The surface that this binder covered was a patchwork of loops and helices on a C_GCAxxG_C_C family protein from Lentisphaerota, or possibly one domain of it. It included a stretch bearing valine, proline and methionine, a glycine-rich loop, and several lysines and an arginine.

Target sequence: MNKAVELFTAVPKMHNCAQAVAAGCGADENLVKELSCCGGGKAPGGRCGALHGALLFVPPEKHEVVIREFVNAAGSESCREIKTGTPPFPCSECVRCAAELVEKYR

Starting binder, a 92-residue minibinder: NNLEEKYIRKGGKPLTKKDYRDMVLDYAEIIASGDAELYQQLMDVMEYAMFSYDGEKDLKTYFSDSEVDRLKEYKNNNQFNKLFAYLAKLLQ

Folding the sequences together gives this model.
Amino acid sequence: MNKAVELFTAVPKMHNCAQAVAAGCGADENLVKELSCCGGGKAPGGRCGALHGALLFVPPEKHEVVIREFVNAAGSESCREIKTGTPPFPCSECVRCAAELVEKYR
Amino acid sequence: NNLEEKYIRKGGKPLTKKDYRDMVLDYAEIIASGDAELYQQLMDVMEYAMFSYDGEKDLKTYFSDSEVDRLKEYKNNNQFNKLFAYLAKLLQ
Repeated sequence: MNKAVELFTAVPKMHNCAQAVAAGCGADENLVKELSCCGGGKAPGGRCGALHGALLFVPPEKHEVVIREFVNAAGSESCREIKTGTPPFPCSECVRCAAELVEKYR
Repeated sequence: NNLEEKYIRKGGKPLTKKDYRDMVLDYAEIIASGDAELYQQLMDVMEYAMFSYDGEKDLKTYFSDSEVDRLKEYKNNNQFNKLFAYLAKLLQ
């Protein structure tokens, strides 16, 4: 199982989508804590928190391709558009997609 | 029951006090049942519906800035039992 998805889906909940991607990718405790405010579309620009967390681990020159591949899967980089889109794309799938993109492009 | 349709409405009516009361009841029922899938769905819905920028705006139609800040503290510290208990108290 993808580590980020495992963290995101744990009961009781300990990680939002940004925290789960970052922690699954090896972020230290302080970075994970800083991301507590980035769920629910609170990342800069209203970006999906999972994508935001992923970009922290991807070299800047790879950000464009990561964003493009994320949008191909989730339909948008915007949390609001993903949450209100048709067909639905679950938050856990955003986490899975984002973590896989880190593995591919880090 | 699809909690996203219940609380995250396309074309967006704001959440009402009834919606927040229903969410408190859903939380209690899900905890009592131990249904992990519904638990995950409710936590995802709660974070967007209450703590996105739009969600906070809806909360502030009913609750003071300090009350919303306290809800946010509970959410950021993963204190969800306290969060929903406090929300229930505010709705009395």

None of these binders was made or assayed, so every structure and outcome here was computed rather than measured.

The binder's third helix lay across the site, reaching the target's F8 to K13, G39 to K42, and C79, R80 and K83. Around it, binder D54 and E56 formed salt bridges with target R80 and K42. A script chose the mutations, and each variant was compared with the baseline, the best design up to that point.

## Variant 1: D44E/N78D

Binder D44, in helix 3, rested against target F8 and C91, while the loop residue N78 touched target M14 and hydrogen-bonded to its backbone. The calculation strongly disfavored the pair and found no reliable binding arrangement. Glutamate may have been too long, or aspartate may have missed the amide's hydrogen-bond donor, but the two effects could not be separated.

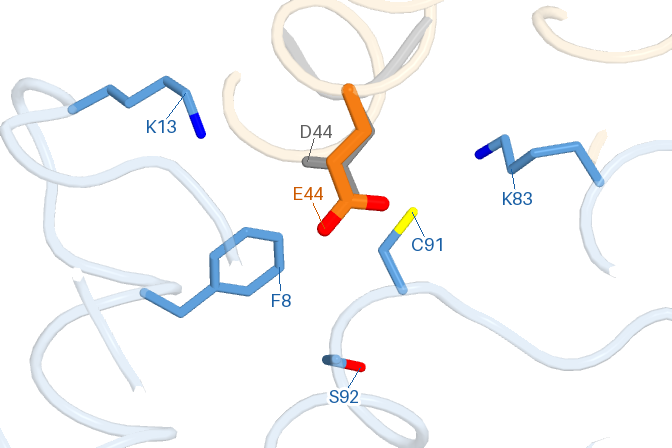
D44E overlaid on the baseline pose near target F8, K83 and C91, with the old side chain gray, the new one orange and target residues blue. Dashes in these pictures mark polar contacts in a single prediction; the text follows the consensus of the predictions, so the two can differ.

## Variant 2: F51Y

Binder F51, also in helix 3, hydrogen-bonded to target K42 through its backbone. Adding a single hydroxyl was heavily disfavored, leaving the binder's placement uncertain. Tyrosine could offer the same backbone bond, so that contact did not explain the result. Perhaps the ring's surroundings had no room for a polar tip.

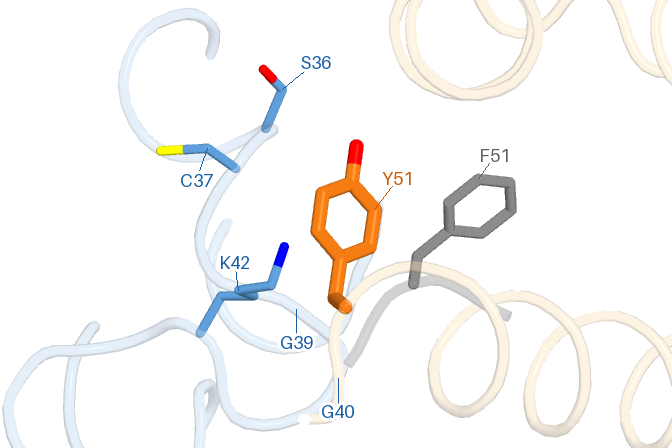
F51Y overlaid on the baseline pose beside target S36, G39, G40 and K42.

## Variant 3: E4T/D44F

Binder E4, in helix 1, formed a salt bridge with target K83, and binder D44 lay against target F8 and C91. This variant was strongly disfavored, and no dependable complex emerged. It removed two negative charges from a lysine-rich site and put a bulky ring in place of a short side chain; either change could have mattered.

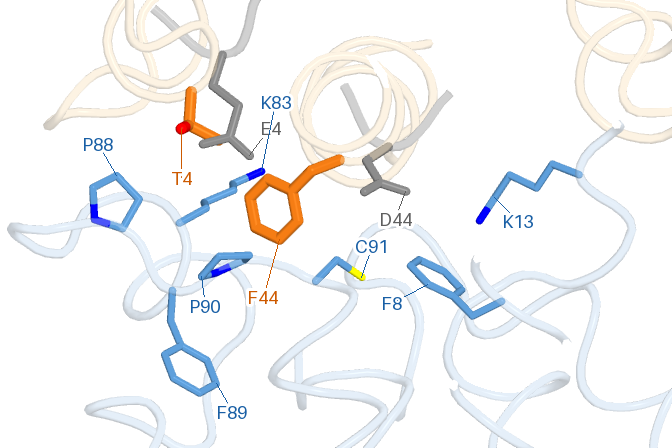
E4T/D44F with target F8, K13, K83, P88 and C91.

## Variant 4: Y48R/E56F

Binder Y48 spread from helix 3 across target G40, C79, R80 and K83, and E56 in helix 4 paired with target K42. The calculation came down hard against these mutations and could not settle on a pose. Plausibly, arginine was repelled by the target's R80 and K83, while phenylalanine gave up a salt bridge.

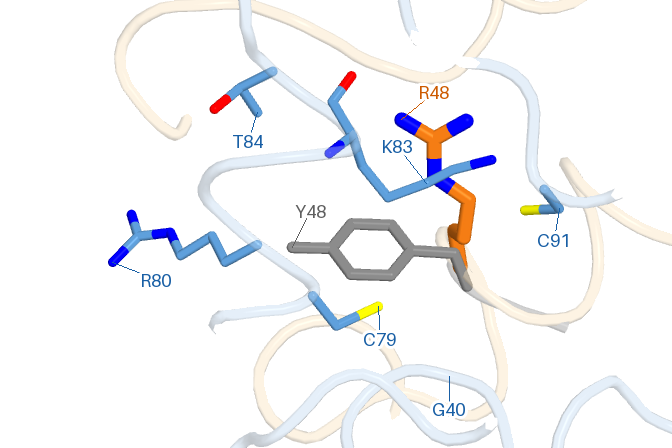
Y48R overlaid on the baseline pose among target G40, C79, R80 and K83.

## Variant 5: I8L/Y53R

Binder I8, in helix 1, only grazed target K83 and T84, whereas Y53 in helix 4 leaned on target K42. The combination was sharply disfavored, with no trustworthy docking. An aromatic ring can lie along a lysine's hydrocarbon stem, and arginine would bring a like charge there instead. That was a possible cause, although I8L could have contributed.

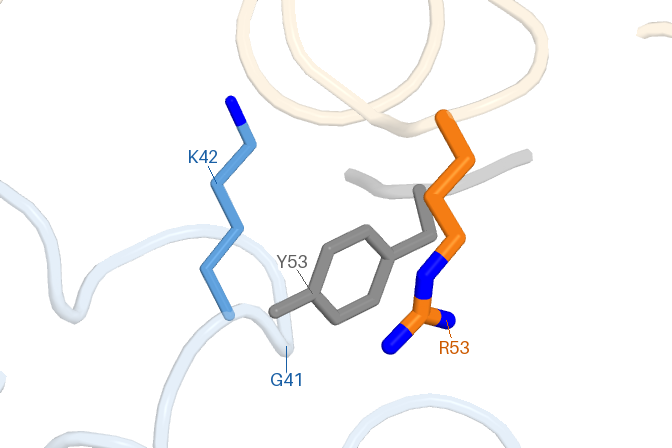
Y53R beside target G41 and K42.

## Variant 6: K10Y/N78I

Both positions sat in binder loops, K10 hydrogen-bonding to target T86 and N78 to the backbone of target M14. The calculation disfavored the variant by a wide margin, and its binding mode was unresolved. Isoleucine cannot make a side-chain hydrogen bond, and its branching may have suited the loop poorly, but the tyrosine's share was unknown.

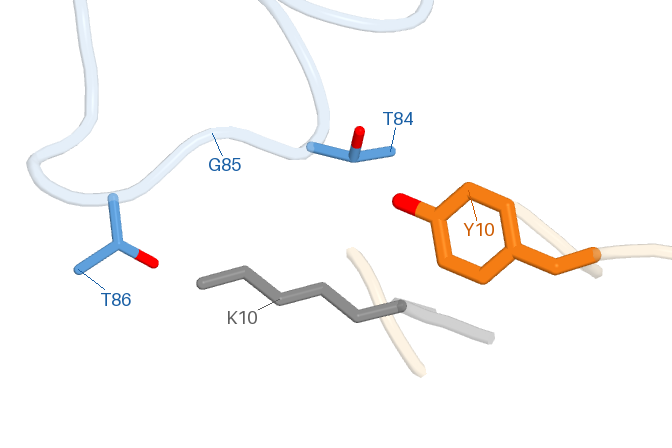
K10Y overlaid on the baseline pose near target T84, G85 and T86.

## Variant 7: Y39T/Y48N

These two tyrosines belonged to the binder's helix 3. Y39 covered target V11, P12 and K13 and hydrogen-bonded to the K13 backbone, while Y48 covered target G40, C79, R80 and K83. Replacing both was strongly disfavored, and no convincing interface remained. The small polar substitutes probably could not cover what the rings had.

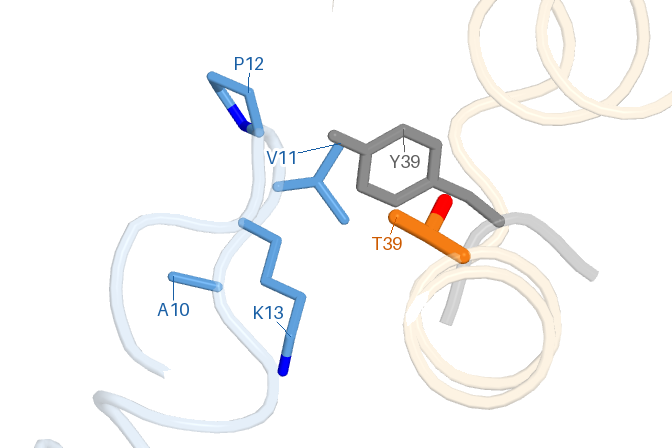
Y39T facing target A10, V11, P12 and K13.

## Variant 8: E47P/F80L

Binder E47 sat in helix 3 against target G39, and F80 in helix 6 pressed on target K13. The calculation heavily disfavored this pairing and could not position the binder with confidence. Proline lacks the backbone NH that a helix needs and may have distorted helix 3, while leucine offered the lysine no aromatic face.

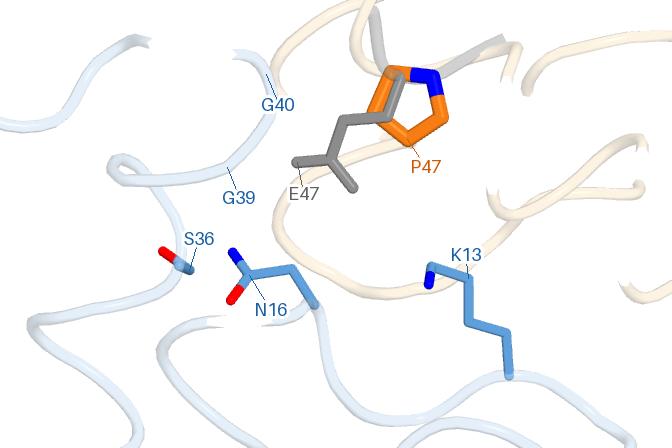
E47P overlaid on the baseline pose near target K13, N16, G39 and G40.

## Variant 9: A36Y/Y39L

In the binder's helix 3, A36 just brushed target V11, and Y39 lay over target V11, P12 and K13. Moving the tyrosine one turn earlier was strongly disfavored, yielding no credible pose. Leucine could not keep a hydroxyl-mediated hydrogen bond, and the new ring may have crowded the target.

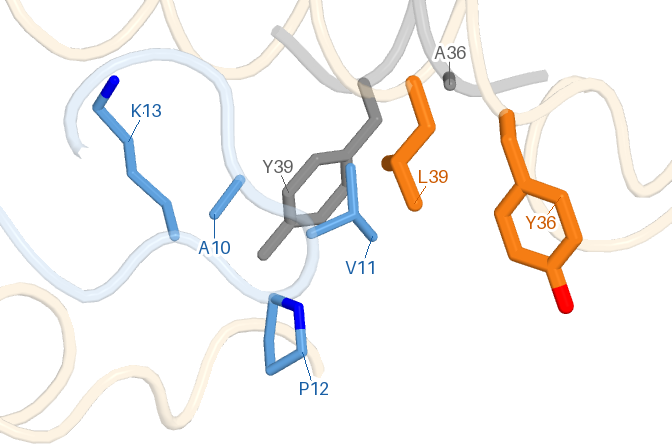
A36Y/Y39L alongside target A10, V11, P12 and K13.

## Variant 10: F80E

Binder F80 rested on target K13. On its own, the change to glutamate was heavily disfavored, and the complex became uncertain. An acid beside a lysine looks attractive, but this position seemed to need the ring, whether to lie along the lysine or to support the binder's fold.

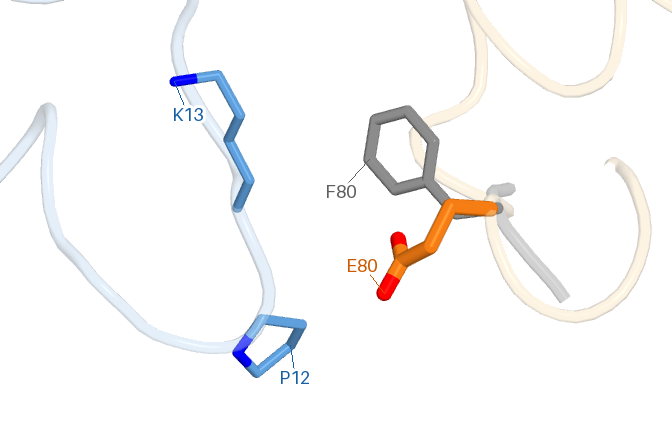
F80E next to target P12 and K13.

## Variant 11: E47T

Binder E47 touched target G39 in the glycine-rich loop. The calculation strongly disfavored threonine here and produced no reliable placement. That contact alone said little about why. Threonine is shorter, uncharged and less comfortable in a helix, and any of those differences might have counted.

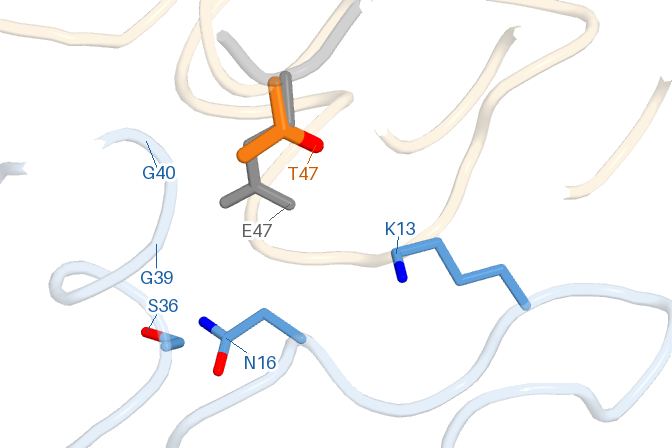
E47T near target K13, N16, G39 and G40.

## Variant 12: N78F

The binder's loop residue N78 touched target M14 and hydrogen-bonded to its backbone. Phenylalanine was strongly favored by the calculation, and this variant became the baseline. The hydrogen bond disappeared, but the ring lay against target K13, M14, H15 and Q19. Broader packing apparently outweighed the lost polar contact, and here the gain belonged to a single mutation.

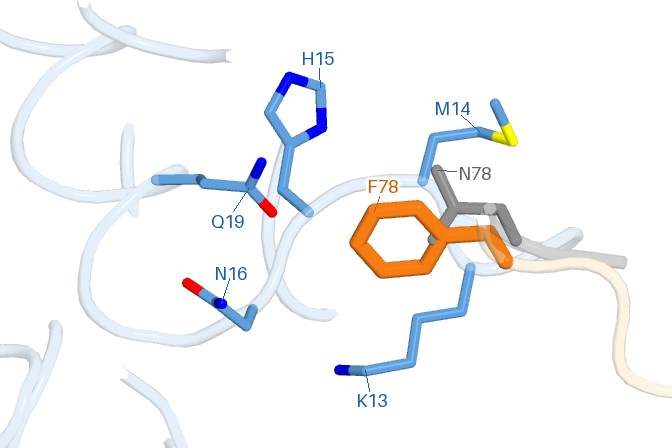
N78F among target K13, M14, H15, N16 and Q19.

## Variant 13: E4D/K72I

Binder E4 formed its salt bridge with target K83, while K72 in helix 5 held a positive charge close to target K42. The calculation favored the pair, and both mutations joined N78F in the baseline. D4 gave up the bridge and only skimmed target P88, and I72 made no lasting target contact. Relief of the lysine–lysine repulsion was a plausible reason, though neither mutation was tried alone.

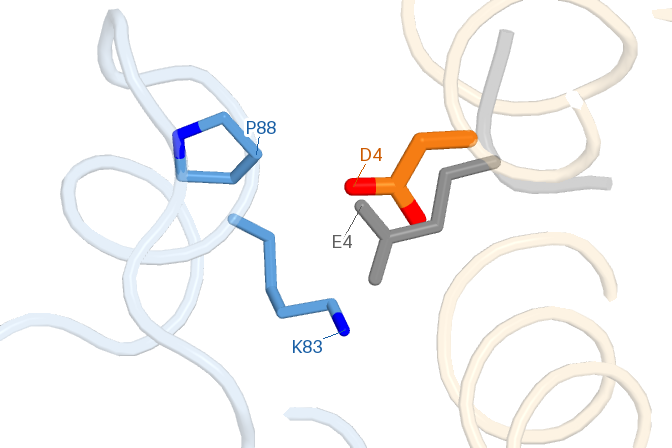
E4D with target K83 and P88.

## Variant 14: E47R/F78Q

Binder E47 lay against target G39, and F78 covered target K13, M14, H15 and Q19. This variant was sharply disfavored, with no well-defined complex. It reversed a charge near the target's lysines and removed the recently gained ring, so there were two likely sources of harm.

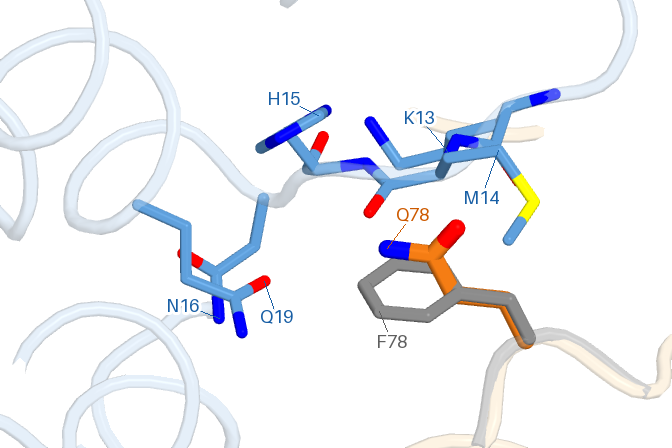
F78Q overlaid on the baseline pose near target K13, M14, H15 and Q19.

## Variant 15: K10R/K13R

These were the binder's own loop lysines. In the current baseline neither touched the target consistently, K10 having lost its earlier bond to target T86. The double mutation was favored and was carried forward. Neither arginine made a persistent target contact, so the contacts left the gain unexplained; an effect on the loop's shape was one possibility.

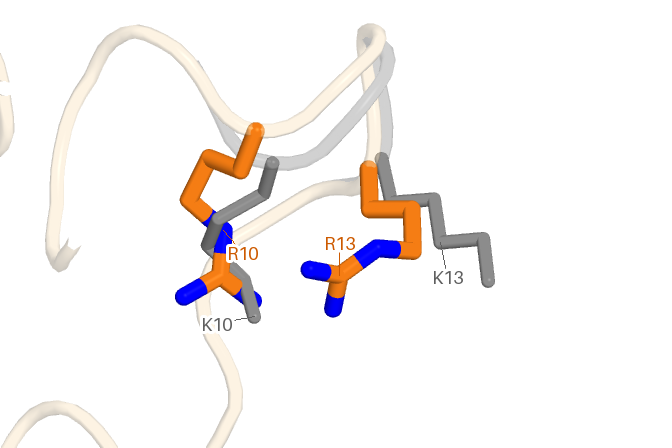
K10R/K13R in the binder, with no target residue close enough to be drawn.

## Variant 16: R9A/D44Y

By now the binder's loop residue R9 hydrogen-bonded to the backbone of target K83, T84 and G85, and also to T86. Binder D44 still met target F8 and C91. The calculation strongly disfavored changing them. A9 lost hold of the target, and Y44 packed against target K83 and C91 but no longer F8. Losing the arginine's bonds probably hurt, though the larger residue at 44 may have too.

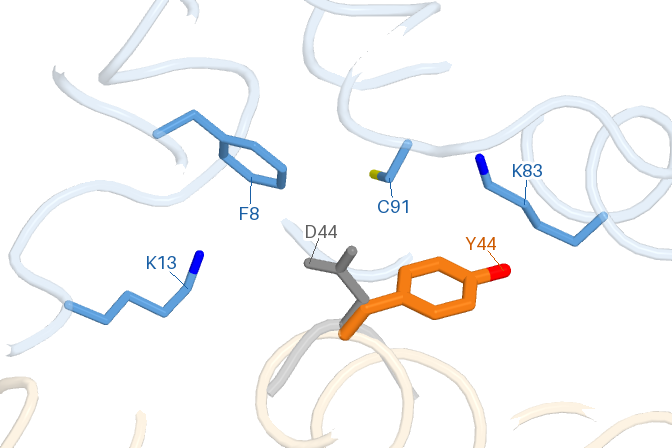
D44Y among target F8, K13, K83 and C91.

## Variant 17: I8Q/F78H

Binder I8 now packed against target K83, and F78 against target K13, M14, H15 and Q19. The variant was disfavored, and the baseline stood. H78 touched target M14 and H15 and hydrogen-bonded to Q19 and the M14 backbone, but no longer reached K13. Q8 made no stable contact. Nearby, binder R9 lost its bonds to the backbone of target K83 and G85, while binder R10 came to rest on target T84. The new contacts apparently did not repay the losses at the two sites.

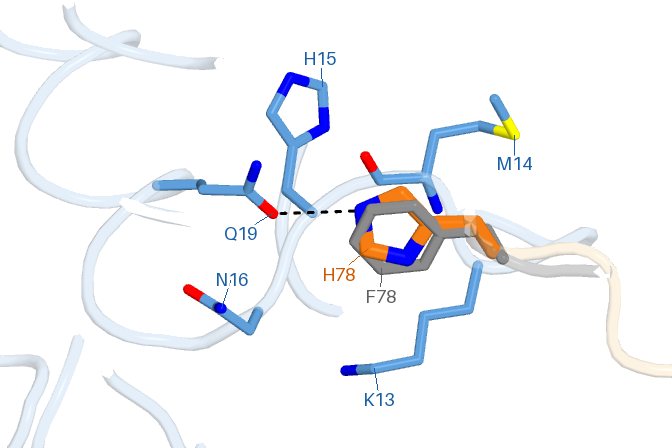
F78H with target K13, M14, H15, N16 and Q19.

## The resulting design

The best design overall was variant 15, carrying E4D/K10R/K13R/K72I/N78F. The calculation strongly favored it over the start and modelled its interface with confidence.

Final binder: NNLDEKYIRRGGRPLTKKDYRDMVLDYAEIIASGDAELYQQLMDVMEYAMFSYDGEKDLKTYFSDSEVDRLIEYKNNFQFNKLFAYLAKLLQ

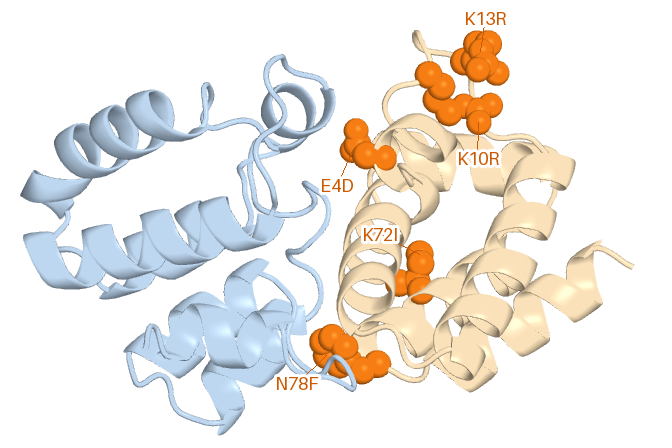
The whole final complex, with the target pale blue, the binder pale orange and side chains that differ from the start as orange spheres.

## What the target wanted

The predictions favored aromatic rings over the target's loops and the stems of its long side chains. Binder Y39 and F80 met target K13, Y48 spanned target G40, C79, R80 and K83, and Y53 lay on target K42. The clearest gain came from phenylalanine at binder position 78, against target K13, M14, H15 and Q19. Aspartate, isoleucine, glutamine and histidine there all appeared in disfavored variants, though always with a second mutation.

The favored designs also kept the short D44 against target F8 and C91, E47 against target G39, and the acids D54 and E56 opposite target R80 and K42. In the final model, binder R9 gripped the target from K83 to T86, beside the hydrophobic I8. The salt bridge from binder position 4 was expendable, at least alongside K72I.

The firmest warnings came from single mutations: the predictions favored keeping F51 over tyrosine, F80 over glutamate and E47 over threonine. More tentatively, the paired mutations argued against shrinking the interface tyrosines, enlarging position 44, putting proline in helix 3, or placing positive charge directly opposite the target's K42 and R80.